# Shaping a minibinder against a bacterial acyl-CoA synthase

A methionine on a helix of a bacterial acyl-CoA synthase offers its flexible, nonpolar side chain to a binding partner. Around it, this target presents other hydrophobic residues and two arginines. Our starting design is a helical minibinder of 93 residues that covers this site.

Target sequence: MADTTDLASLDFANVTPAEFNRLVKKFSKKEIQELSNDAALRSRVLKEVFGRMETQFRPESAGSLRALIRWEVKGETDEVYETKIDSGTCTVSHGRSDGDPRVTLIMNDYEFLKLVSGNGNPVTMFMTRKLKINGDIGLASGLTRLFDIPKG

Starting binder sequence: GEEEEEEEEEEEELDEKAMYLSKYIDEIIEGKESEYTLEDIVEIFANRFGLSKSAAIKVVEKFMKYVEEDMDPDEAEPFIKVGRKIRKIIKKR

The two are predicted to dock like this:
Amino acid sequence: MADTTDLASLDFANVTPAEFNRLVKKFSKKEIQELSNDAALRSRVLKEVFGRMETQFRPESAGSLRALIRWEVKGETDEVYETKIDSGTCTVSHGRSDGDPRVTLIMNDYEFLKLVSGNGNPVTMFMTRKLKINGDIGLASGLTRLFDIPKG
Amino acid sequence: GEEEEEEEEEEEELDEKAMYLSKYIDEIIEGKESEYTLEDIVEIFANRFGLSKSAAIKVVEKFMKYVEEDMDPDEAEPFIKVGRKIRKIIKKR
């Protein structure tokens, strides 16, 4: 009985990872496709979700990692975000920079929301062709270590 | 404590190697200009990754388990068949 209106009205700044996990878990693939059909809603949800990734970042798990991670979220239009990890800091930007990403992660809106909410595992998603990875597969396999993503 | 952390590190290592296996298998199954044979994959596991026979078998079995659990059976079948062939080659070594 999930509704994309719940995502539209969600207070991303205050929702806990466990709450986000449970909310996303209730959505069907079709319901997320309906989100994708509303370009303004989709853009706002993606912006809010990527914005959270800076606070979900675990500096202690990154060590001295220096990496540009490019996220390509496929839909009616493709949205690109980047997370740049450098010496225990993580910054998120919207758009494709001139930098060379160490890894590019390619998935649709549904798979993206599953991954970042903890309802999907990057290893499983790659093995089952739900996530495409160009570049450093090892870095991609450890995404749930780098970010505070619950295992629901 | 320490046993749980060690198991998590071992699991992540197996996961990473299974992802490489998945990539190599994709290149073979799609019928493209693959630079790899199944025996090449086994050599990579033994020589480049330094895996024992038992560790290499665990990687193959982990790959097949993920495929069986999360893919439609018809889509999974060619990957499972290749995985079984690789496992057989590893056991012969």
């Amino acid at each position: 009985m999930a509704d994309t209106t719940d995502l539209a009205s969600l207070d991303f700044a205050n929702v806990t990872p466990a709450e986000f996990n449970r909310l996303v878990k209730k959505f069907s693939k079709k319901e997320i496709q309906e989100l994708s059909n509303d370009a303004a809603l989709r853009s706002r949800v993606l912006k809010e979700v990527f914005g959270r990734m800076e606070t979900q970042f675990r500096p202690e798990s990154a060590g001295s990692l220096r990496a540009l991670i490019r996220w390509e979220v496929k839909g009616e239009t493709d949205e690109v975000y980047e997370t740049k990890i450098d010496s225990g800091t993580c910054t998120v930007s919207h758009g494709r920079s001139d930098g060379d990403p160490r890894v590019t992660l390619i998935m649709n809106d549904y798979e993206f929301l599953k991954l970042v909410s903890g309802n999907g595992n990057p290893v499983t998603m790659f093995m089952t062709r739900k996530l495409k990875i160009n570049g450093d597969i090892g870095l991609a396999s450890g995404l749930t270590r780098l970010f505070d993503i619950p295992k629901g | 404590g320490e046993e749980e952390e060690e198991e998590e590190e071992e699991e992540e290592e197996l996961d990473e190697k299974a992802m490489y296996l998945s990539k190599y298998i994709d290149e073979i199954i799609e019928g493209k200009e693959s630079e790899y044979t199944l025996e090449d994959i086994v050599e990579i596991f033994a020589n480049r990754f330094g895996l024992s026979k038992s560790a290499a078998i665990k990687v193959v079995e982990k790959f097949m388990k993920y495929v069986e659990e999360d893919m439609d059976p018809d889509e999974a079948e060619p990957f499972i068949k290749v995985g079984r062939k690789i496992r057989k080659i590893i056991k012969k070594r």

Nothing here is measured in a laboratory: the structures and the effect of every mutation are computed predictions.

At the start, helix 1 of the binder lays Met19 against the target's Val123, Phe126, Ile137 and Ser141. On the same helix, Glu12 and Asp26 form salt bridges with target Arg145 and Arg129, respectively. Helix 3 brings Phe63 and Tyr66 against the target's methionine, Met127. Throughout, residues numbered above 120 belong to the target, and all others to the binder. Each mutant is built on the running best, initially the starting design, and compared with it.

## 1. Histidine in place of Glu16, glutamate in place of Phe79

Glu16 on helix 1 rests against target Gly138, while Phe79 on helix 4 lies against target Arg129. With both mutations, the binder is predicted to hold the target far more loosely, and the pair is discarded.

The mutant has no reliably modelled position on the target, so its contacts cannot be read. Glutamate might seem a natural partner for arginine, but it also removes a broad packing surface. Either mutation, or both, could be responsible.

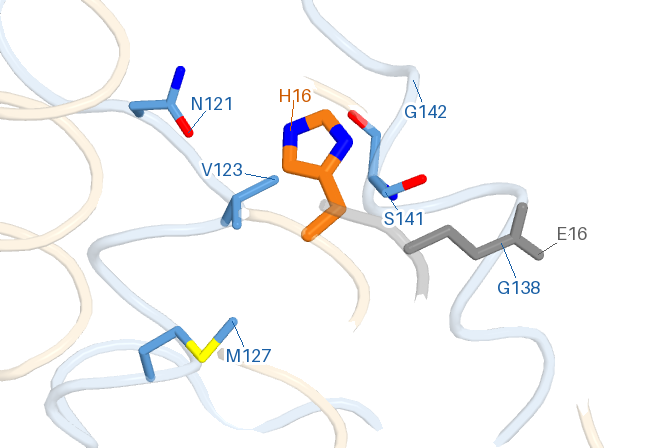
Histidine (orange) in place of Glu16 (gray), laid onto the earlier design's pose, with target residues (blue) including Gly138, Ser141 and Gly142. The close-ups each come from a single predicted structure, whose polar contacts are dashed; the text follows the consensus of the predictions, so the two can differ.

## 2. Isoleucine in place of Val67

Val67 on helix 3 only grazes target Met127. With isoleucine, predicted binding comes out about equal to that of the running best, so valine stays.

Ile67 brushes Met127 and Arg129 without settling against either. In these surroundings, one extra carbon apparently adds little useful packing.

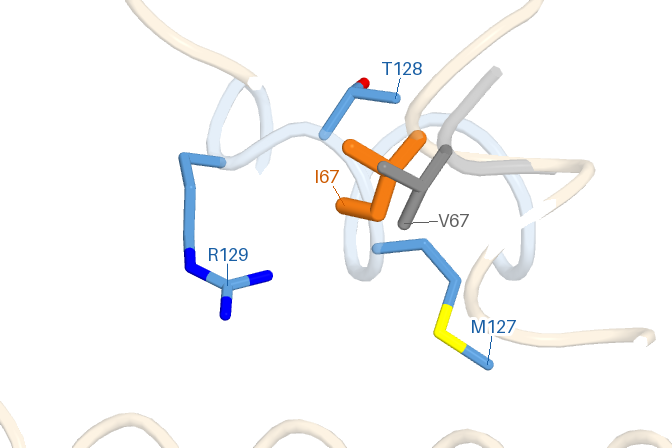
Isoleucine in place of Val67, with target Met127, Thr128 and Arg129.

## 3. Phenylalanine in place of Glu30

Glu30 sits on helix 1 and makes no lasting contact with the target. Phenylalanine here gives a better predicted binder, which becomes the running best.

Phe30 makes no lasting contact either. The mutation trades a negative charge for an aromatic ring, but the contacts do not explain the gain.

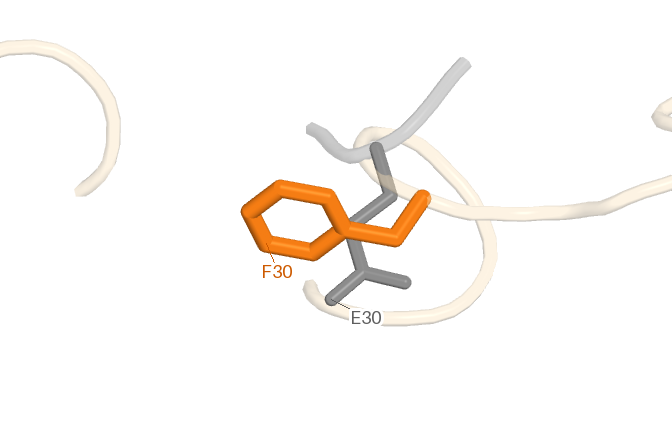
Phenylalanine in place of Glu30, with no target residue close enough to draw.

## 4. Leucine in place of Phe63

Phe63 on helix 3 presses against target Met127. The leucine mutant is expected to associate with the target far less readily than the running best, and Phe63 is retained.

No dependable bound arrangement emerges. Leucine is also hydrophobic, so the size and shape of the ring probably matter, whether for meeting the methionine or for supporting the binder's own helices.

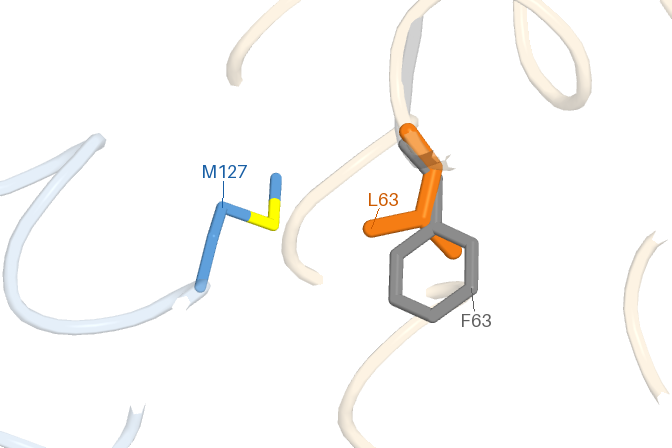
Leucine in place of Phe63, laid onto the earlier design's pose, with target Met127.

## 5. Phenylalanine in place of Met19, arginine in place of Lys23

Both positions lie on helix 1. In the running best, Met19 touches target Val123, Phe126, Met127, Ile137 and Ser141, while Lys23 leans on Ile137. The predicted effect on affinity is detrimental, and the pair is set aside.

The mutant's placement on the target is uncertain. A rigid ring may fit poorly where methionine bends among several neighbours, but this double mutant cannot assign the loss to either mutation.

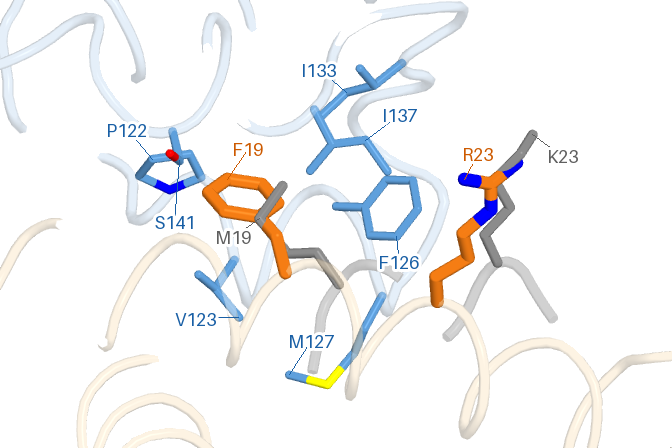
Phenylalanine in place of Met19 and arginine in place of Lys23, with target residues including Val123, Phe126, Met127 and Ile137.

## 6. Phenylalanine in place of Met19

Here only Met19 changes, amid its largely hydrophobic target neighbours. Carrying phenylalanine, the binder is predicted to bind far worse than the running best, so methionine stays.

Again the complex cannot be modelled with confidence. This mutation is damaging by itself, probably because an unbranched, flexible side chain follows the contours of the patch in a way that a bulky ring cannot.

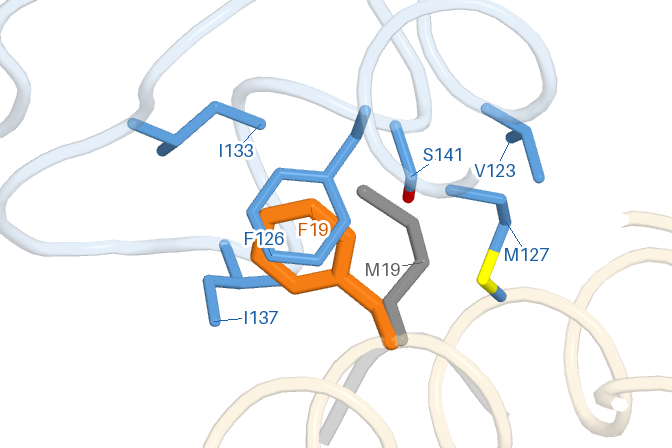
Phenylalanine in place of Met19, laid onto the earlier design's pose, with target residues including Val123, Phe126, Met127 and Ile137.

## 7. Methionine in place of Tyr66

Tyr66 on helix 3 covers target Val123, Thr124 and Met127. With methionine, the binder is modelled as gripping the target much more loosely, and the mutation is dropped.

There is no trustworthy complex to inspect. A plausible reading is that the broad tyrosine ring spans neighbouring turns of the target helix better than a narrow chain does.

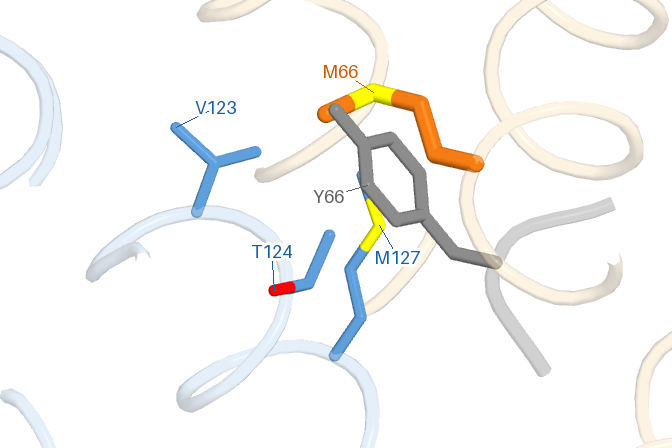
Methionine in place of Tyr66, with target Val123, Thr124 and Met127.

## 8. Tyrosine in place of Phe79

Phe79 lies against target Arg129, and tyrosine adds a hydroxyl to its ring. Computed binding comes out weaker than for the running best, which keeps Phe79.

Tyr79 preserves the packing and adds a hydrogen bond to Arg129. Elsewhere, Ala18 gains contact with target Met127, but Met19 loses it, and Tyr66 parts from target Thr124. The new bond seems to come at the cost of a poorer overall fit.

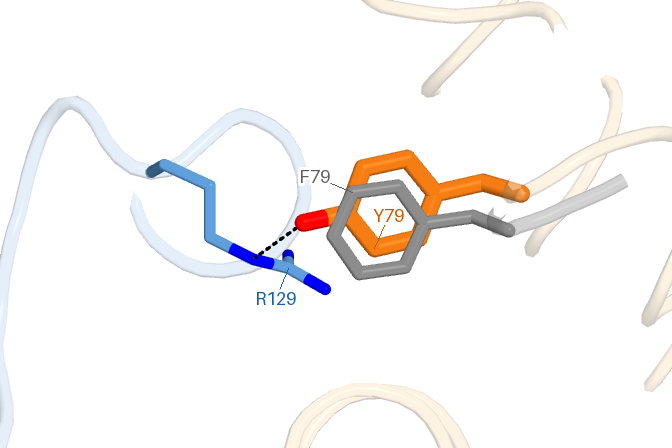
Tyrosine in place of Phe79, with target Arg129.

## 9. Aspartate in place of Lys32

Lys32 occupies a binder loop and has no consistent partner on the target. Aspartate makes a worse predicted binder and is not kept.

Asp32 has no such partner either, so the contacts leave this loss unexplained. Reversing the charge might affect the loop itself.

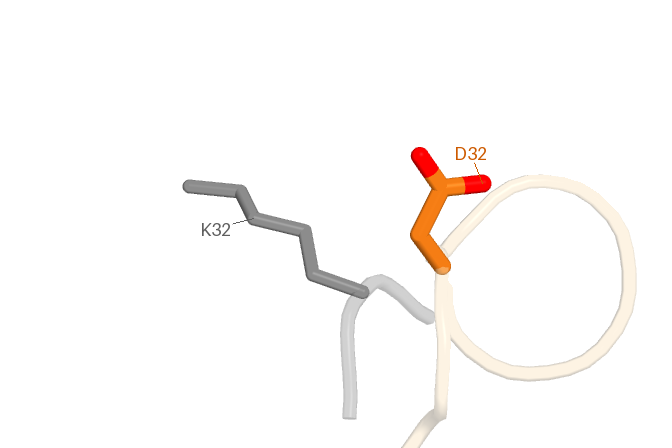
Aspartate in place of Lys32, with no target residue near enough to show.

## 10. Methionine in place of Ala18

Ala18 on helix 1 makes only glancing contact with target Met127. The methionine mutant is expected to associate less readily than the running best, so alanine remains.

Met18 merely skims target Val123. Meanwhile Met19 loses its contact with Met127, and Ser22 its hydrogen bond to target Arg129. The larger side chain may displace its neighbours while offering little in return.

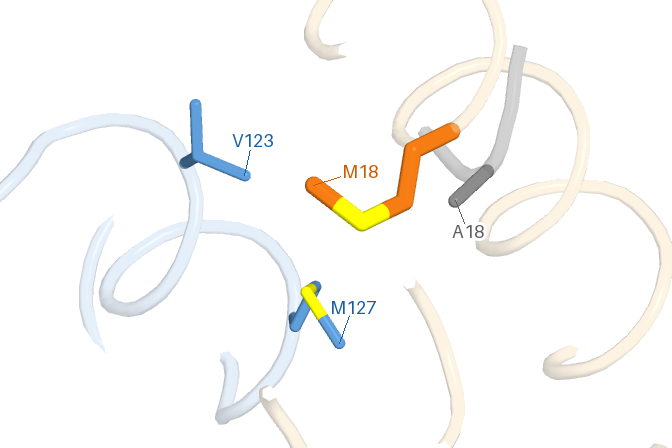
Methionine in place of Ala18, with target Val123 and Met127.

## 11. Glutamine in place of Asp70

In the running best, Asp70 on helix 3 rests on target Thr124. Glutamine has a detrimental effect on predicted affinity and is not carried forward.

Gln70 meets target Thr128 instead. Ala18 gains contact with Met127 and Ser22 with Phe126, while Met19 loses Met127 and Tyr66 loses Val123. As in mutant 8, the gains apparently fail to repay the disturbed packing of Met19 and Tyr66.

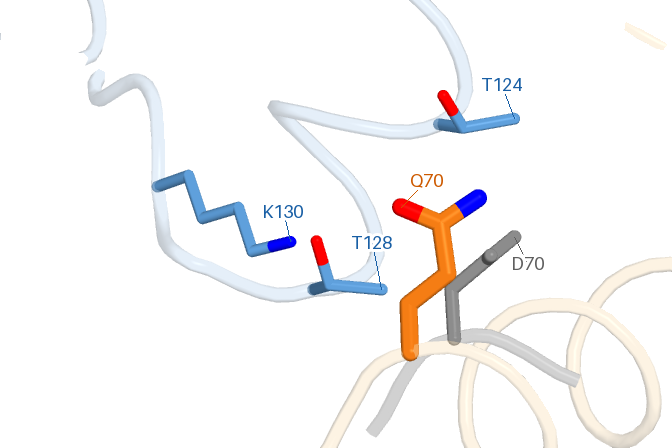
Glutamine in place of Asp70, with target Thr124, Thr128 and Lys130.

## 12. Glutamine in place of Ser22, leucine in place of Asp26

Both helix 1 residues engage target Arg129, Ser22 through a hydrogen bond and Asp26 through a salt bridge. This mutant is predicted to bind more tightly and becomes the running best.

Gln22 lies against target Phe126 and Met127 and forms a hydrogen bond with the Met127 backbone. Leu26 meets Phe126 and Arg129. That arginine also gains packing from Phe30 and Met71 and a salt bridge from Glu75. Arginine has a nonpolar stem as well as a charged tip, and the new arrangement may satisfy both, although neither mutation can be credited alone.

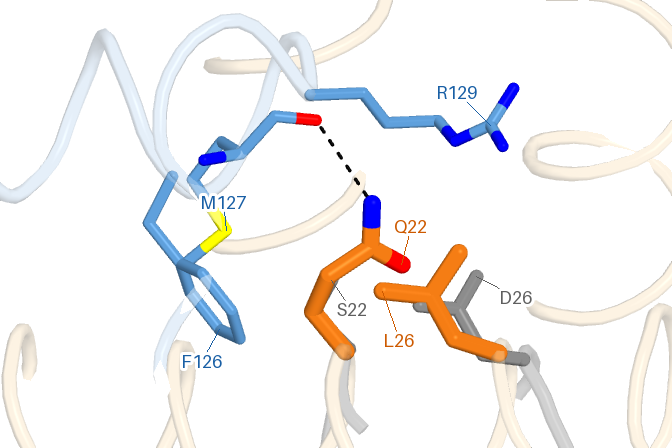
Glutamine in place of Ser22 and leucine in place of Asp26, with target Phe126, Met127 and Arg129.

## 13. Leucine in place of Gln22, isoleucine in place of Val67

Gln22 touches target Phe126 and Met127 and bonds to the latter's backbone, while Val67 scarcely reaches Met127. Carrying both mutations, the binder is expected to bind far worse than the running best, and the pair is rejected.

No convincing bound structure appears. Leucine's side chain cannot form the hydrogen bond that glutamine makes, which is a possible cause, but this mutant alone does not separate the two mutations.

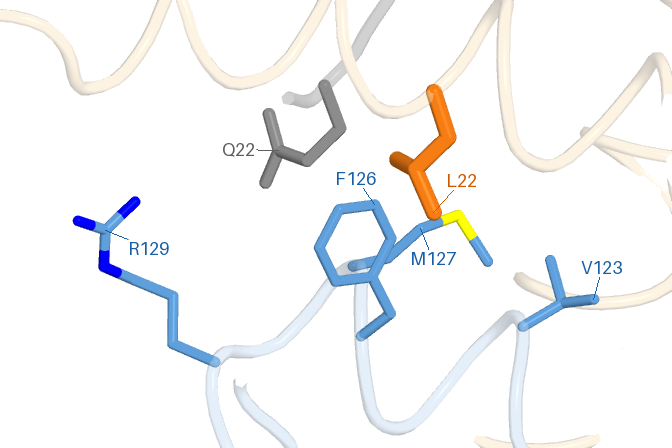
Leucine in place of Gln22, with target Val123, Phe126, Met127 and Arg129.

## 14. Isoleucine in place of Val67

Now Gln22 stays, and only Val67, at the edge of target Met127, changes. Predicted binding comes out stronger, making this mutant the running best.

Ile67 settles against Met127. This apparently outweighs the loss of Leu26's contact with target Phe126 and of two salt bridges, from Glu8 to target Lys151 and from Glu75 to target Arg129. The same mutation is about neutral in mutant 2, so its value seems to depend on the mutations adopted since. The result also points to Leu22 as the liability in mutant 13.

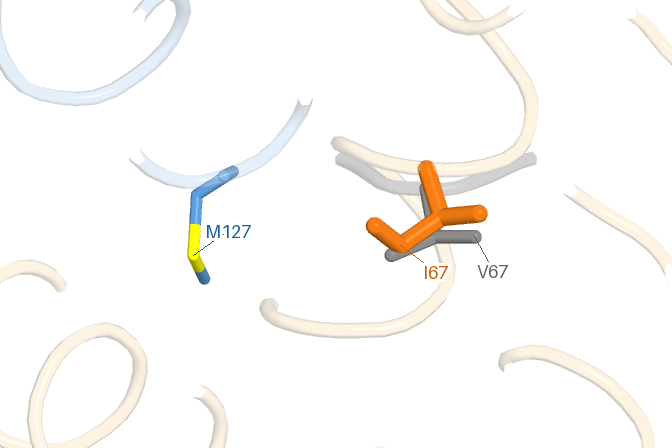
Isoleucine in place of Val67, with target Met127.

## 15. Arginine in place of Lys23

Lys23 on helix 1 leans against target Ile137. Arginine yields a better predicted binder and joins the running best.

Arg23 keeps that contact and adds hydrogen bonds to the backbone of target Ile133 and Gly135, although Phe79 leaves Arg129. Since the charge is unchanged, the gain probably comes from the reach and multiple hydrogen bond donors of the guanidinium group. In mutant 5, Phe19 likely masks any such benefit.

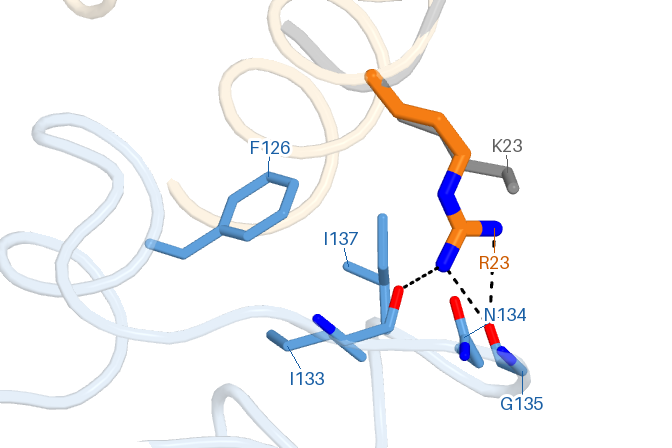
Arginine in place of Lys23, with target residues including Ile133, Gly135 and Ile137.

## 16. Leucine in place of Glu12

Glu12 on helix 1 forms a salt bridge with target Arg145. The leucine mutant is predicted to associate much less readily than the running best, so glutamate stays.

Leu12 hardly reaches Arg145 and cannot pair with its charge. The salt bridge appears to be an important anchor for this end of the interface.

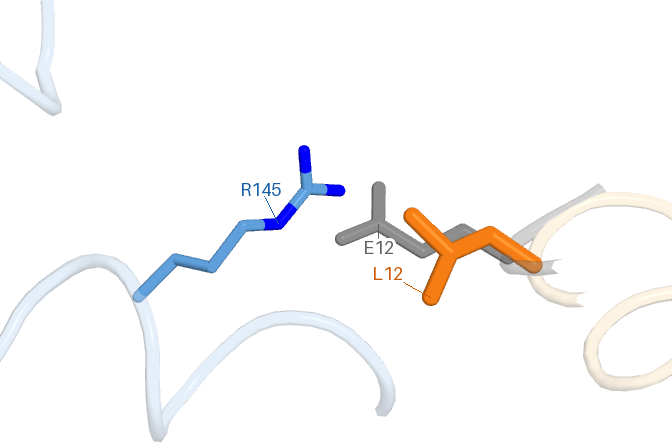
Leucine in place of Glu12, with target Arg145.

## 17. Glycine in place of Leu26

Leu26 on helix 1 rests against target Arg129. The computed effect of glycine on affinity is strongly detrimental, and leucine is retained.

Gly26 makes only faint contact with Arg129. Removing the side chain sacrifices packing, and glycine's flexibility may also destabilize the helix.

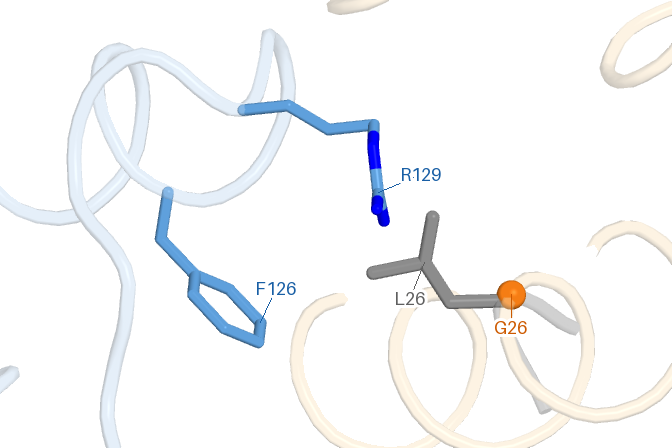
Glycine in place of Leu26, with target Phe126 and Arg129.

## The resulting design

The overall best is mutant 15, which carries Gln22, Arg23, Leu26, Phe30 and Ile67. It is predicted to bind far better than the starting design, and its interface is modelled with confidence.

Final binder sequence: GEEEEEEEEEEEELDEKAMYLQRYILEIIFGKESEYTLEDIVEIFANRFGLSKSAAIKVVEKFMKYIEEDMDPDEAEPFIKVGRKIRKIIKKR

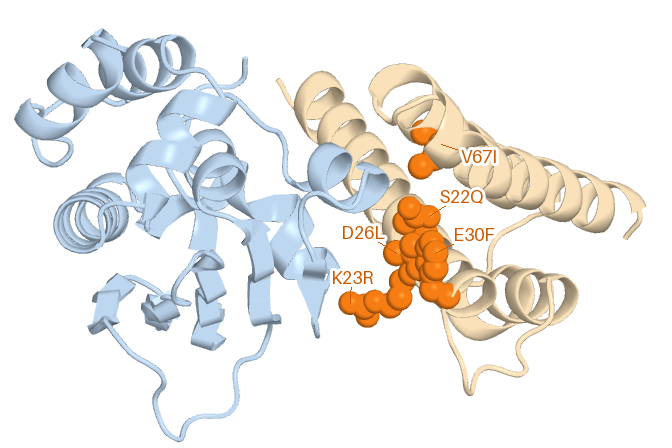
The whole final complex, with the target pale blue, the binder pale orange and the side chains that differ from the start as orange spheres.

## What this target wants from a binder

The predictions favor closely fitted nonpolar side chains around target Met127 and its neighbours: flexible methionine at binder position 19, aromatic tyrosine at 66 and, alongside the helix 1 mutations, isoleucine at 67. They also prefer phenylalanine at 63 and 79, although neither is among the final design's steady contacts.

Around this centre, they favor specific polar links. Glutamate at 12 pairs with target Arg145, while glutamine at 22 and arginine at 23 bond to the target's backbone. Target Arg129 is best served in the final model by packing from Leu26, Phe30 and Met71, with a salt bridge from Glu75.

The predictions disfavor extra bulk at 18 or 19, loss of the rings at 63 or 66, leucine at 12 or 22, glycine at 26 and aspartate at 32. They also argue against tyrosine at 79 and glutamine at 70, whose new contacts come with reduced packing by Met19 and Tyr66.